The target is a protein-tyrosine-phosphatase from Roseibium hamelinense: MVKTTILFVCRDNALLGPLAEAYLNRVSSGMVRAFSAGLVPAGSLNSSVPKLLSAHGASAKGLGPKSVDVFLQPHAPMPDIVVHLEDLKSFGRQLDWVNDAKTQVWDIVSSPYRDATSAVAADCFQKIRACVDQIIDPKAHGAARPEHPFYELGLTA

The starting design was an 85-residue minibinder: MSEEEIEKKLKKTAEKVVEELEKKFGEKPEKESISDFYPRDDDKWYLFLNFTISGKPITILLFYVNGVIYVLIFVDGNVSIFKVP

Predicted structure:
């Protein structure tokens, strides 16, 4: 079975990416396969990640910060869609995906340098869940919108 | 081969790779995070490991395709690729 591979990209893969990856894999029921990575990976997950995930039926098991370079290799899982969870242009790094992956940006964080306090982490996760839920059940969220995330992710192609 | 047998093979290979890295750096890993066994995607099976040795974050990706294990090791922005027969 071939399913759509989605890669979430953030700065350090300690908070936003792990939350999006775990939640989407949990609620997609095998419809997609999500991974996450960072431009400058941290040494460990943000301490809020396990609690936030468990509160919504997902798990931090097997999650860890990892470099986006993992996914730029020919033998790695090749993303069909790449989702930026924050503004990464300030890092000046151009990502040239081997398989011409489509890149999208989700409005999760208003500033790439914002401190990820416990309250900020919970707010980010709420916004992530809203975007993911639209991917999973677009009809339940008024699928008449042309900018629906599922449509924007190219899953209708 | 069953998914359980593939998972055991990937985990066993990962242990050998970690042991070789321990010998290379002269230290044991810390802050280890081993991913779960990922479901198949066109007969591909994945295992991620993230850990630190000597203050260097290391990522290992193992994947199994058609009887072959491929190993990617990421250290300090460098990647090493090989396969296990």
């Amino acid at each position: 079975m071939v399913k759509t591979t989605i890669l979430f990209v953030c700065r350090d893969n300690a908070l936003l990416g792990p939350l999006a990856e775990a939640y989407l894999n949990r609620v997609s029921s095998g419809m997609v396969r999500a991974f996450s990575a960072g431009l400058v990976p941290a040494g460990s997950l943000n301490s809020s990640v396990p609690k936030l995930l468990s509160a919504h039926g997902a798990s931090a098991k097997g999650l860890g910060p990892k470099s986006v370079d993992v996914f730029l290799q020919p033998h790695a899982p090749m993303p069909d869609i790449v989702v930026h969870l924050e503004d990464l242009k300030s890092f000046g790094r151009q990502l040239d995906w081997v398989n011409d992956a489509k890149t999208q940006v989700w409005d999760i964080v208003s500033s790439p340098y914002r401190d990820a306090t416990s309250a900020v982490a919970a707010d980010c996760f709420q916004k992530i869940r809203a975007c993911v839920d639209q991917i999973i059940d677009p009809k339940a969220h008024g699928a008449a919108r042309p900018e629906h995330p599922f449509y924007e992710l190219g899953l209708t192609a | 081969m069953s998914e359980e047998e593939i998972e055991k093979k990937l985990k066993k290979t990962a242990e050998k790779v970690v042991e070789e890295l321990e010998k290379k750096f002269g230290e044991k890993p810390e802050k280890e995070s081993i991913s779960d066994f990922y479901p198949r995607d066109d007969d591909k099976w994945y295992l991620f490991l993230n850990f630190t040795i000597s203050g260097k974050p290391i990522t290992i990706l193992l994947f199994y395709v058609n009887g072959v294990i491929y190993v990617l090791i990421f250290v300090d922005g460098n990647v090493s690729i090989f396969k296990v027969p």

The site on the target consists mostly of loops, including the stretches 41–43, 61–67 and 73–77. Beside them lie R33 and F35 on a strand and the helical residues D69, V70 and F71. All structures here were predicted, and every verdict on binding was computed from them rather than measured.

The first trial made F37Q in the binder's first strand. The starting design had no reliable docking position, so F37 had no assignable partners. The substitution was expected to hurt. The variant also lacked a dependable pose, leaving no contacts to explain why, and it was dropped.

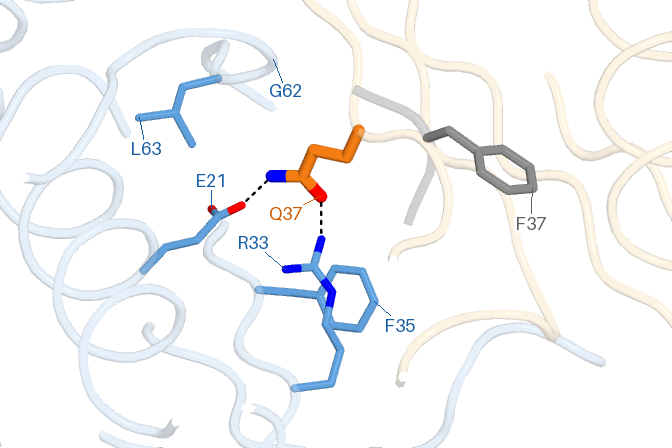
F37Q near target E21, R33, F35, G62 and L63, with the old side chain gray, the new one orange and target residues blue. Throughout, dashed lines are the polar contacts of just the one model drawn; the description keeps to bonds found in a majority of the models.

Trial 2 tested Y46V in the second strand, where the tyrosine's partners were likewise unknown. This was expected to hurt and was discarded. Valine removes a large aromatic surface, but with neither design convincingly docked, the cause remained open.

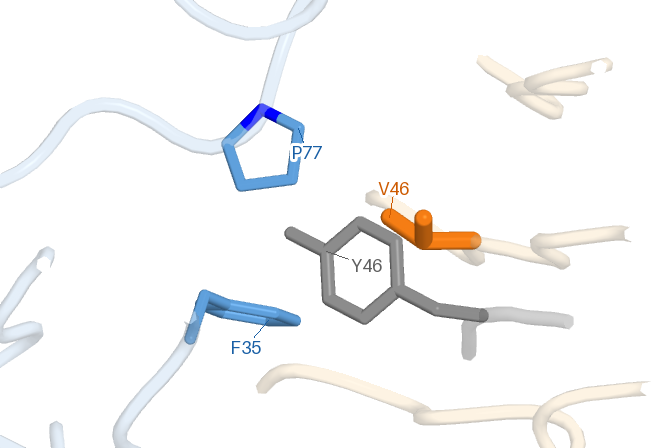
Y46V with target F35 and P77.

Next came I34V, shortening a binder loop residue that had no established contacts. Little difference in binding was expected. V34 only grazed target K61 and G62, and the starting design remained the best so far.

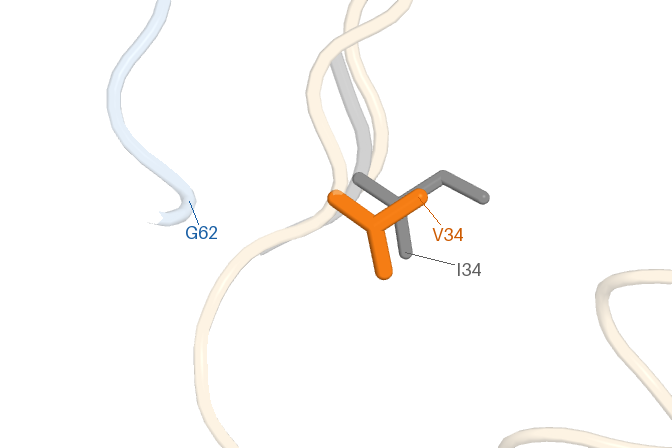
I34V beside target G62.

In trial 4, I81D put a charge in the fifth strand, replacing a hydrophobic residue with no known partners. The predicted effect was neutral, and I81 stayed. The binder's placement was still uncertain, so this said little about whether an interface would tolerate aspartate here.

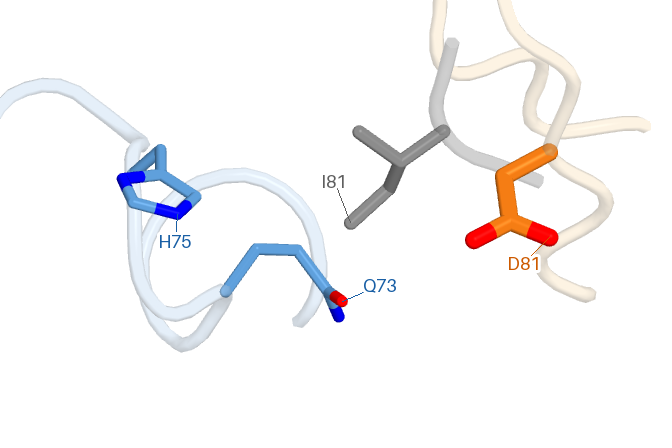
I81D with target Q73 and H75.

Trial 5 made N50T in the second strand, where the asparagine had no identifiable contacts. It was expected to help greatly and was carried forward. The binder now had a defined pose, with T50 resting against target G64 and K66. Threonine favors strands and offers a methyl group, so it may have both steadied the strand and fitted snugly against the target loop.

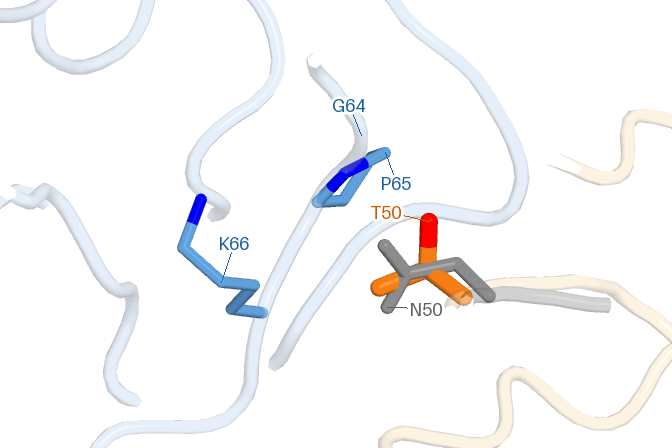
N50T with target G64, P65 and K66.

Trial 6 applied F37Q to the N50T design, in which F37 made no lasting contact with the target. A large loss of binding was predicted, and the substitution was rejected. The variant no longer docked reliably. Contacts did not explain this, though the phenylalanine may have supported that binding arrangement indirectly.

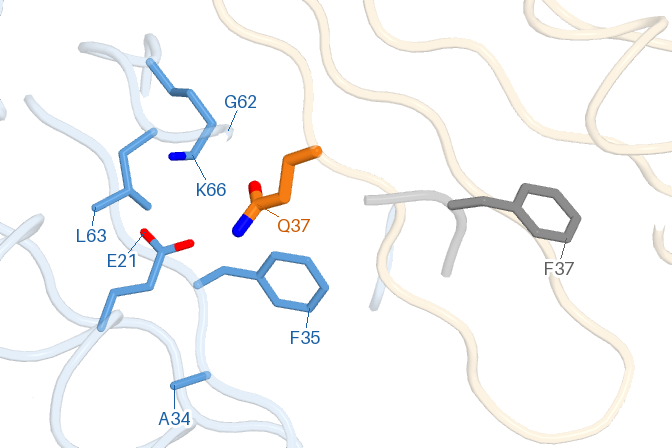
F37Q, overlaid on the earlier design's pose, with target E21, F35, G62, L63 and K66.

Trial 7 introduced P39F in the first strand, replacing a proline that did not consistently reach the target. This was expected to help, and N50T+P39F became the best design so far. F39 lay against target R33, F35 and P77, and the pose shifted. Hydrogen bonds to the backbone of target G62 and L63 passed from binder S33 to S35, and binder F37 now met target G62. The ring probably supplied useful nonpolar surface, while removing proline may also have made the strand more regular.

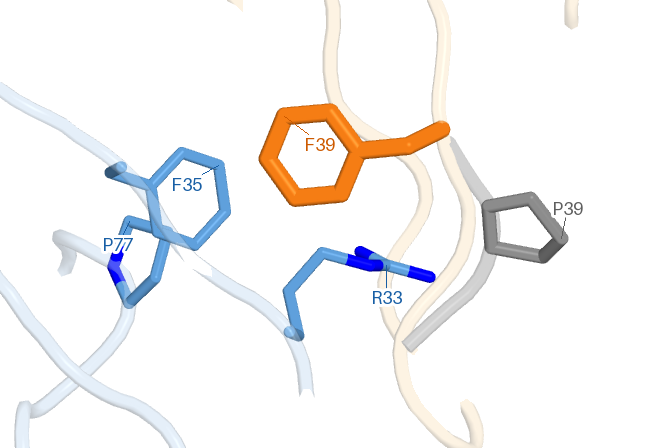
P39F, with the old binder overlaid on the variant's pose, near target R33, F35 and P77.

In trial 8, L61W enlarged a third-strand residue that touched target A76. The substitution was expected to hurt badly, and leucine was retained. No trustworthy pose remained, suggesting that tryptophan was too bulky for this space.

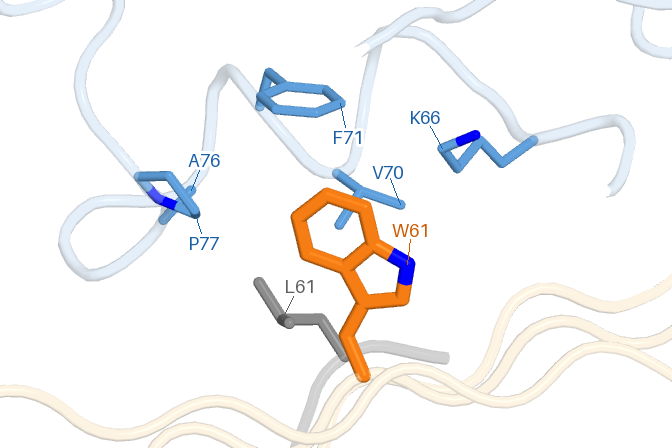
L61W with target K66, V70, F71, A76 and P77.

Trial 9 tested F48L in the second strand, where the ring nestled among target F35, K66 and F71. Here the prediction was for much weaker binding, so F48 stayed. Leucine reached only K66, and binder T59 lost its hydrogen bond to the backbone of target S67. The smaller side chain apparently could not span the gap to the target's phenylalanines.

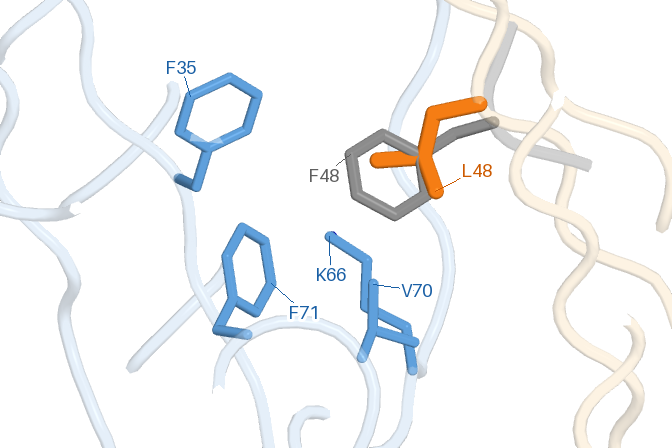
F48L with target F35, K66, V70 and F71.

Trial 10 made F63Y, adding a hydroxyl to a third-strand ring that leaned on target H75. It was expected neither to help nor to hurt, and was not adopted. Y63 kept the H75 contact. Elsewhere, binder D41 gained a salt bridge with target R33 while binder F74 lost touch with target P41, changes that may have offset each other.

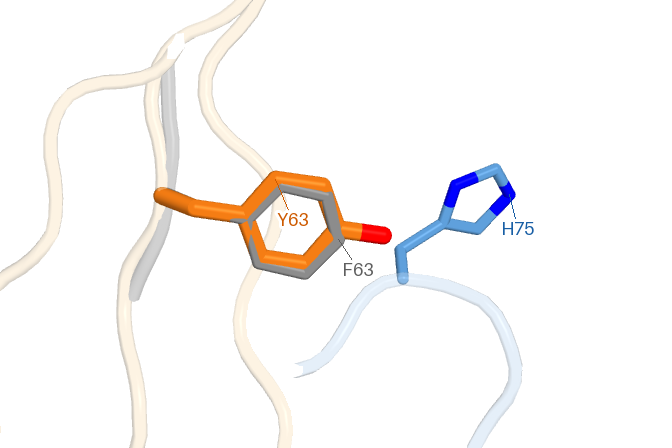
F63Y beside target H75.

Trial 11 tried F37Q on N50T+P39F, where F37 lay against target G62. In this setting it was expected to help, making N50T+P39F+F37Q the best design so far. Q37 touched target G62 and L63 and formed a hydrogen bond to the backbone of K61. Binder D41 also gained a salt bridge with target K3, although binder S35 lost its bond to target G62. The shift accompanying P39F had probably placed position 37 where an amide could use exposed backbone. A substitution that failed in earlier backgrounds could thus be worth retesting after the pose changed.

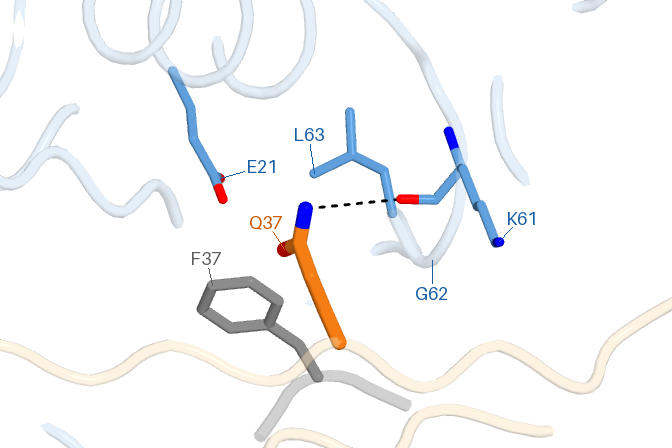
F37Q with target E21, K61, G62 and L63.

Trial 12 brought L61W into this design, whose leucine touched target P77. The change was expected to hurt severely and was set aside. W61 reached target V70, F71 and P77, but the binder moved, losing the hydrogen bond from its S35 to the backbone of target L63 and the contact between its Q37 and target G62. As before, excess bulk was the likely problem: added local contact came at the cost of the wider fit.

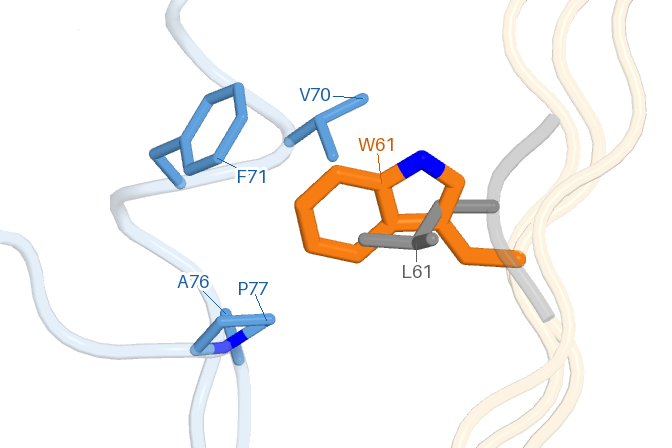
L61W with target V70, F71, A76 and P77.

Trial 13 revisited F63Y, with F63 now resting on target A76 and P77. Tyrosine was expected to hurt, and phenylalanine was kept. Y63 sat against target H75 instead, and binder D41 lost its salt bridge with target K3 despite new hydrogen bonds elsewhere. The hydroxyl seemed tolerable when the ring already faced H75, but less suited to the nonpolar spot it occupied in this design.

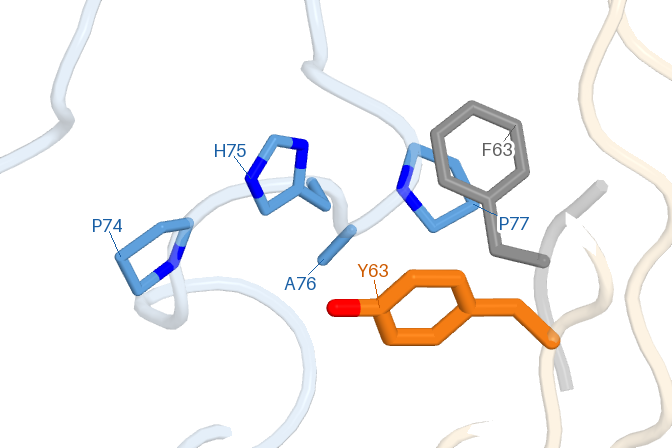
F63Y with target P74, H75, A76 and P77.

In trial 14, Y46H replaced a ring that contacted target F35 and P77. Predicted binding fell, and the substitution was not kept. H46 formed a hydrogen bond to the backbone of target H75 but gave up tyrosine's packing. That bond apparently could not make up for a smaller, more polar ring.

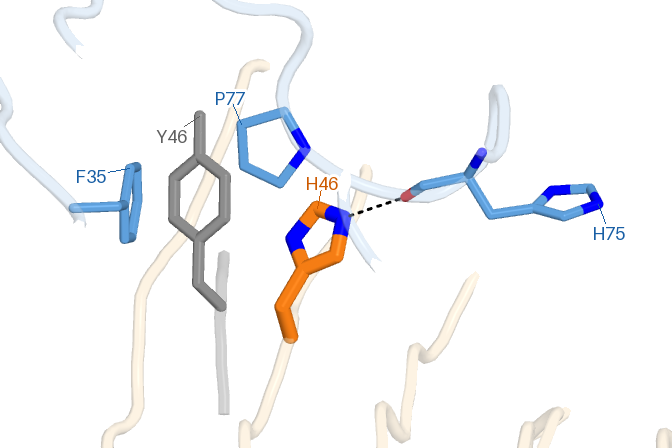
Y46H with target F35, H75 and P77.

Trial 15 made Y46T, replacing the same tyrosine beside target F35 and P77. This was expected to hurt considerably, so Y46 remained. T46 had no persistent target contact, and binder D41 lost contact with target K3 and R33. Together with histidine, and consistent with the earlier valine result, this suggested that the position needed a large aromatic side chain.

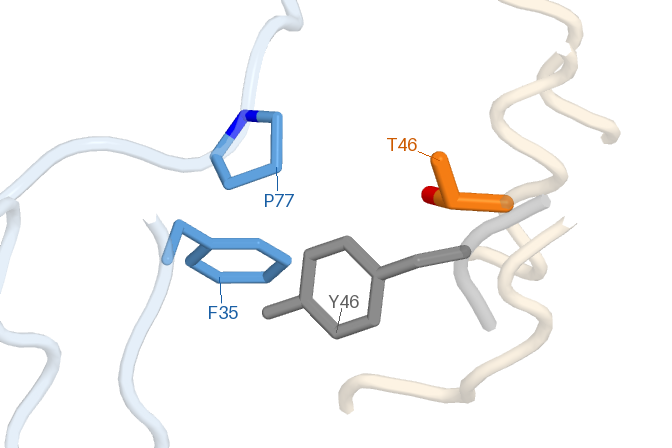
Y46T with target F35 and P77.

The best design overall was N50T+P39F+F37Q, with a confidently modelled interface and far better predicted binding than the start: MSEEEIEKKLKKTAEKVVEELEKKFGEKPEKESISDQYFRDDDKWYLFLTFTISGKPITILLFYVNGVIYVLIFVDGNVSIFKVP

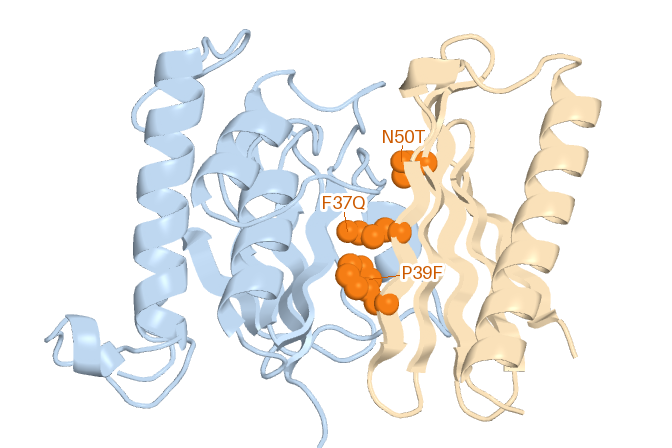
The whole final complex, with the target pale blue, the binder pale orange and side chains that differ from the start as orange spheres.

For this target, the predictions favored a binder sheet with aromatic residues at 39, 46 and 48 gathered around target F35, and F48 also reaching target K66 and F71. They favored compact threonine at binder position 50 against target G64 and K66, leucine at 61 against target P77, and phenylalanine at 63 against target A76 and P77. Glutamine at 37 suited the backbone of the target's 61–63 loop, but was favored only once F39 was present.

Other modelled contacts were never tested by substitution. Binder S35, T52 and T59 formed hydrogen bonds to the backbone of target L63, G43 and S67, respectively, and binder D41 paired with target K3 and R33. Binder L72, F74 and V79 added hydrophobic side chains along the target's 67–76 stretch.

The predictions argued against shrinking the binder's aromatic residues at 46 or 48, crowding position 61 with tryptophan, or adding a hydroxyl at 63 in the final design. A new contact was favorable only when the rest of the interface could accommodate it.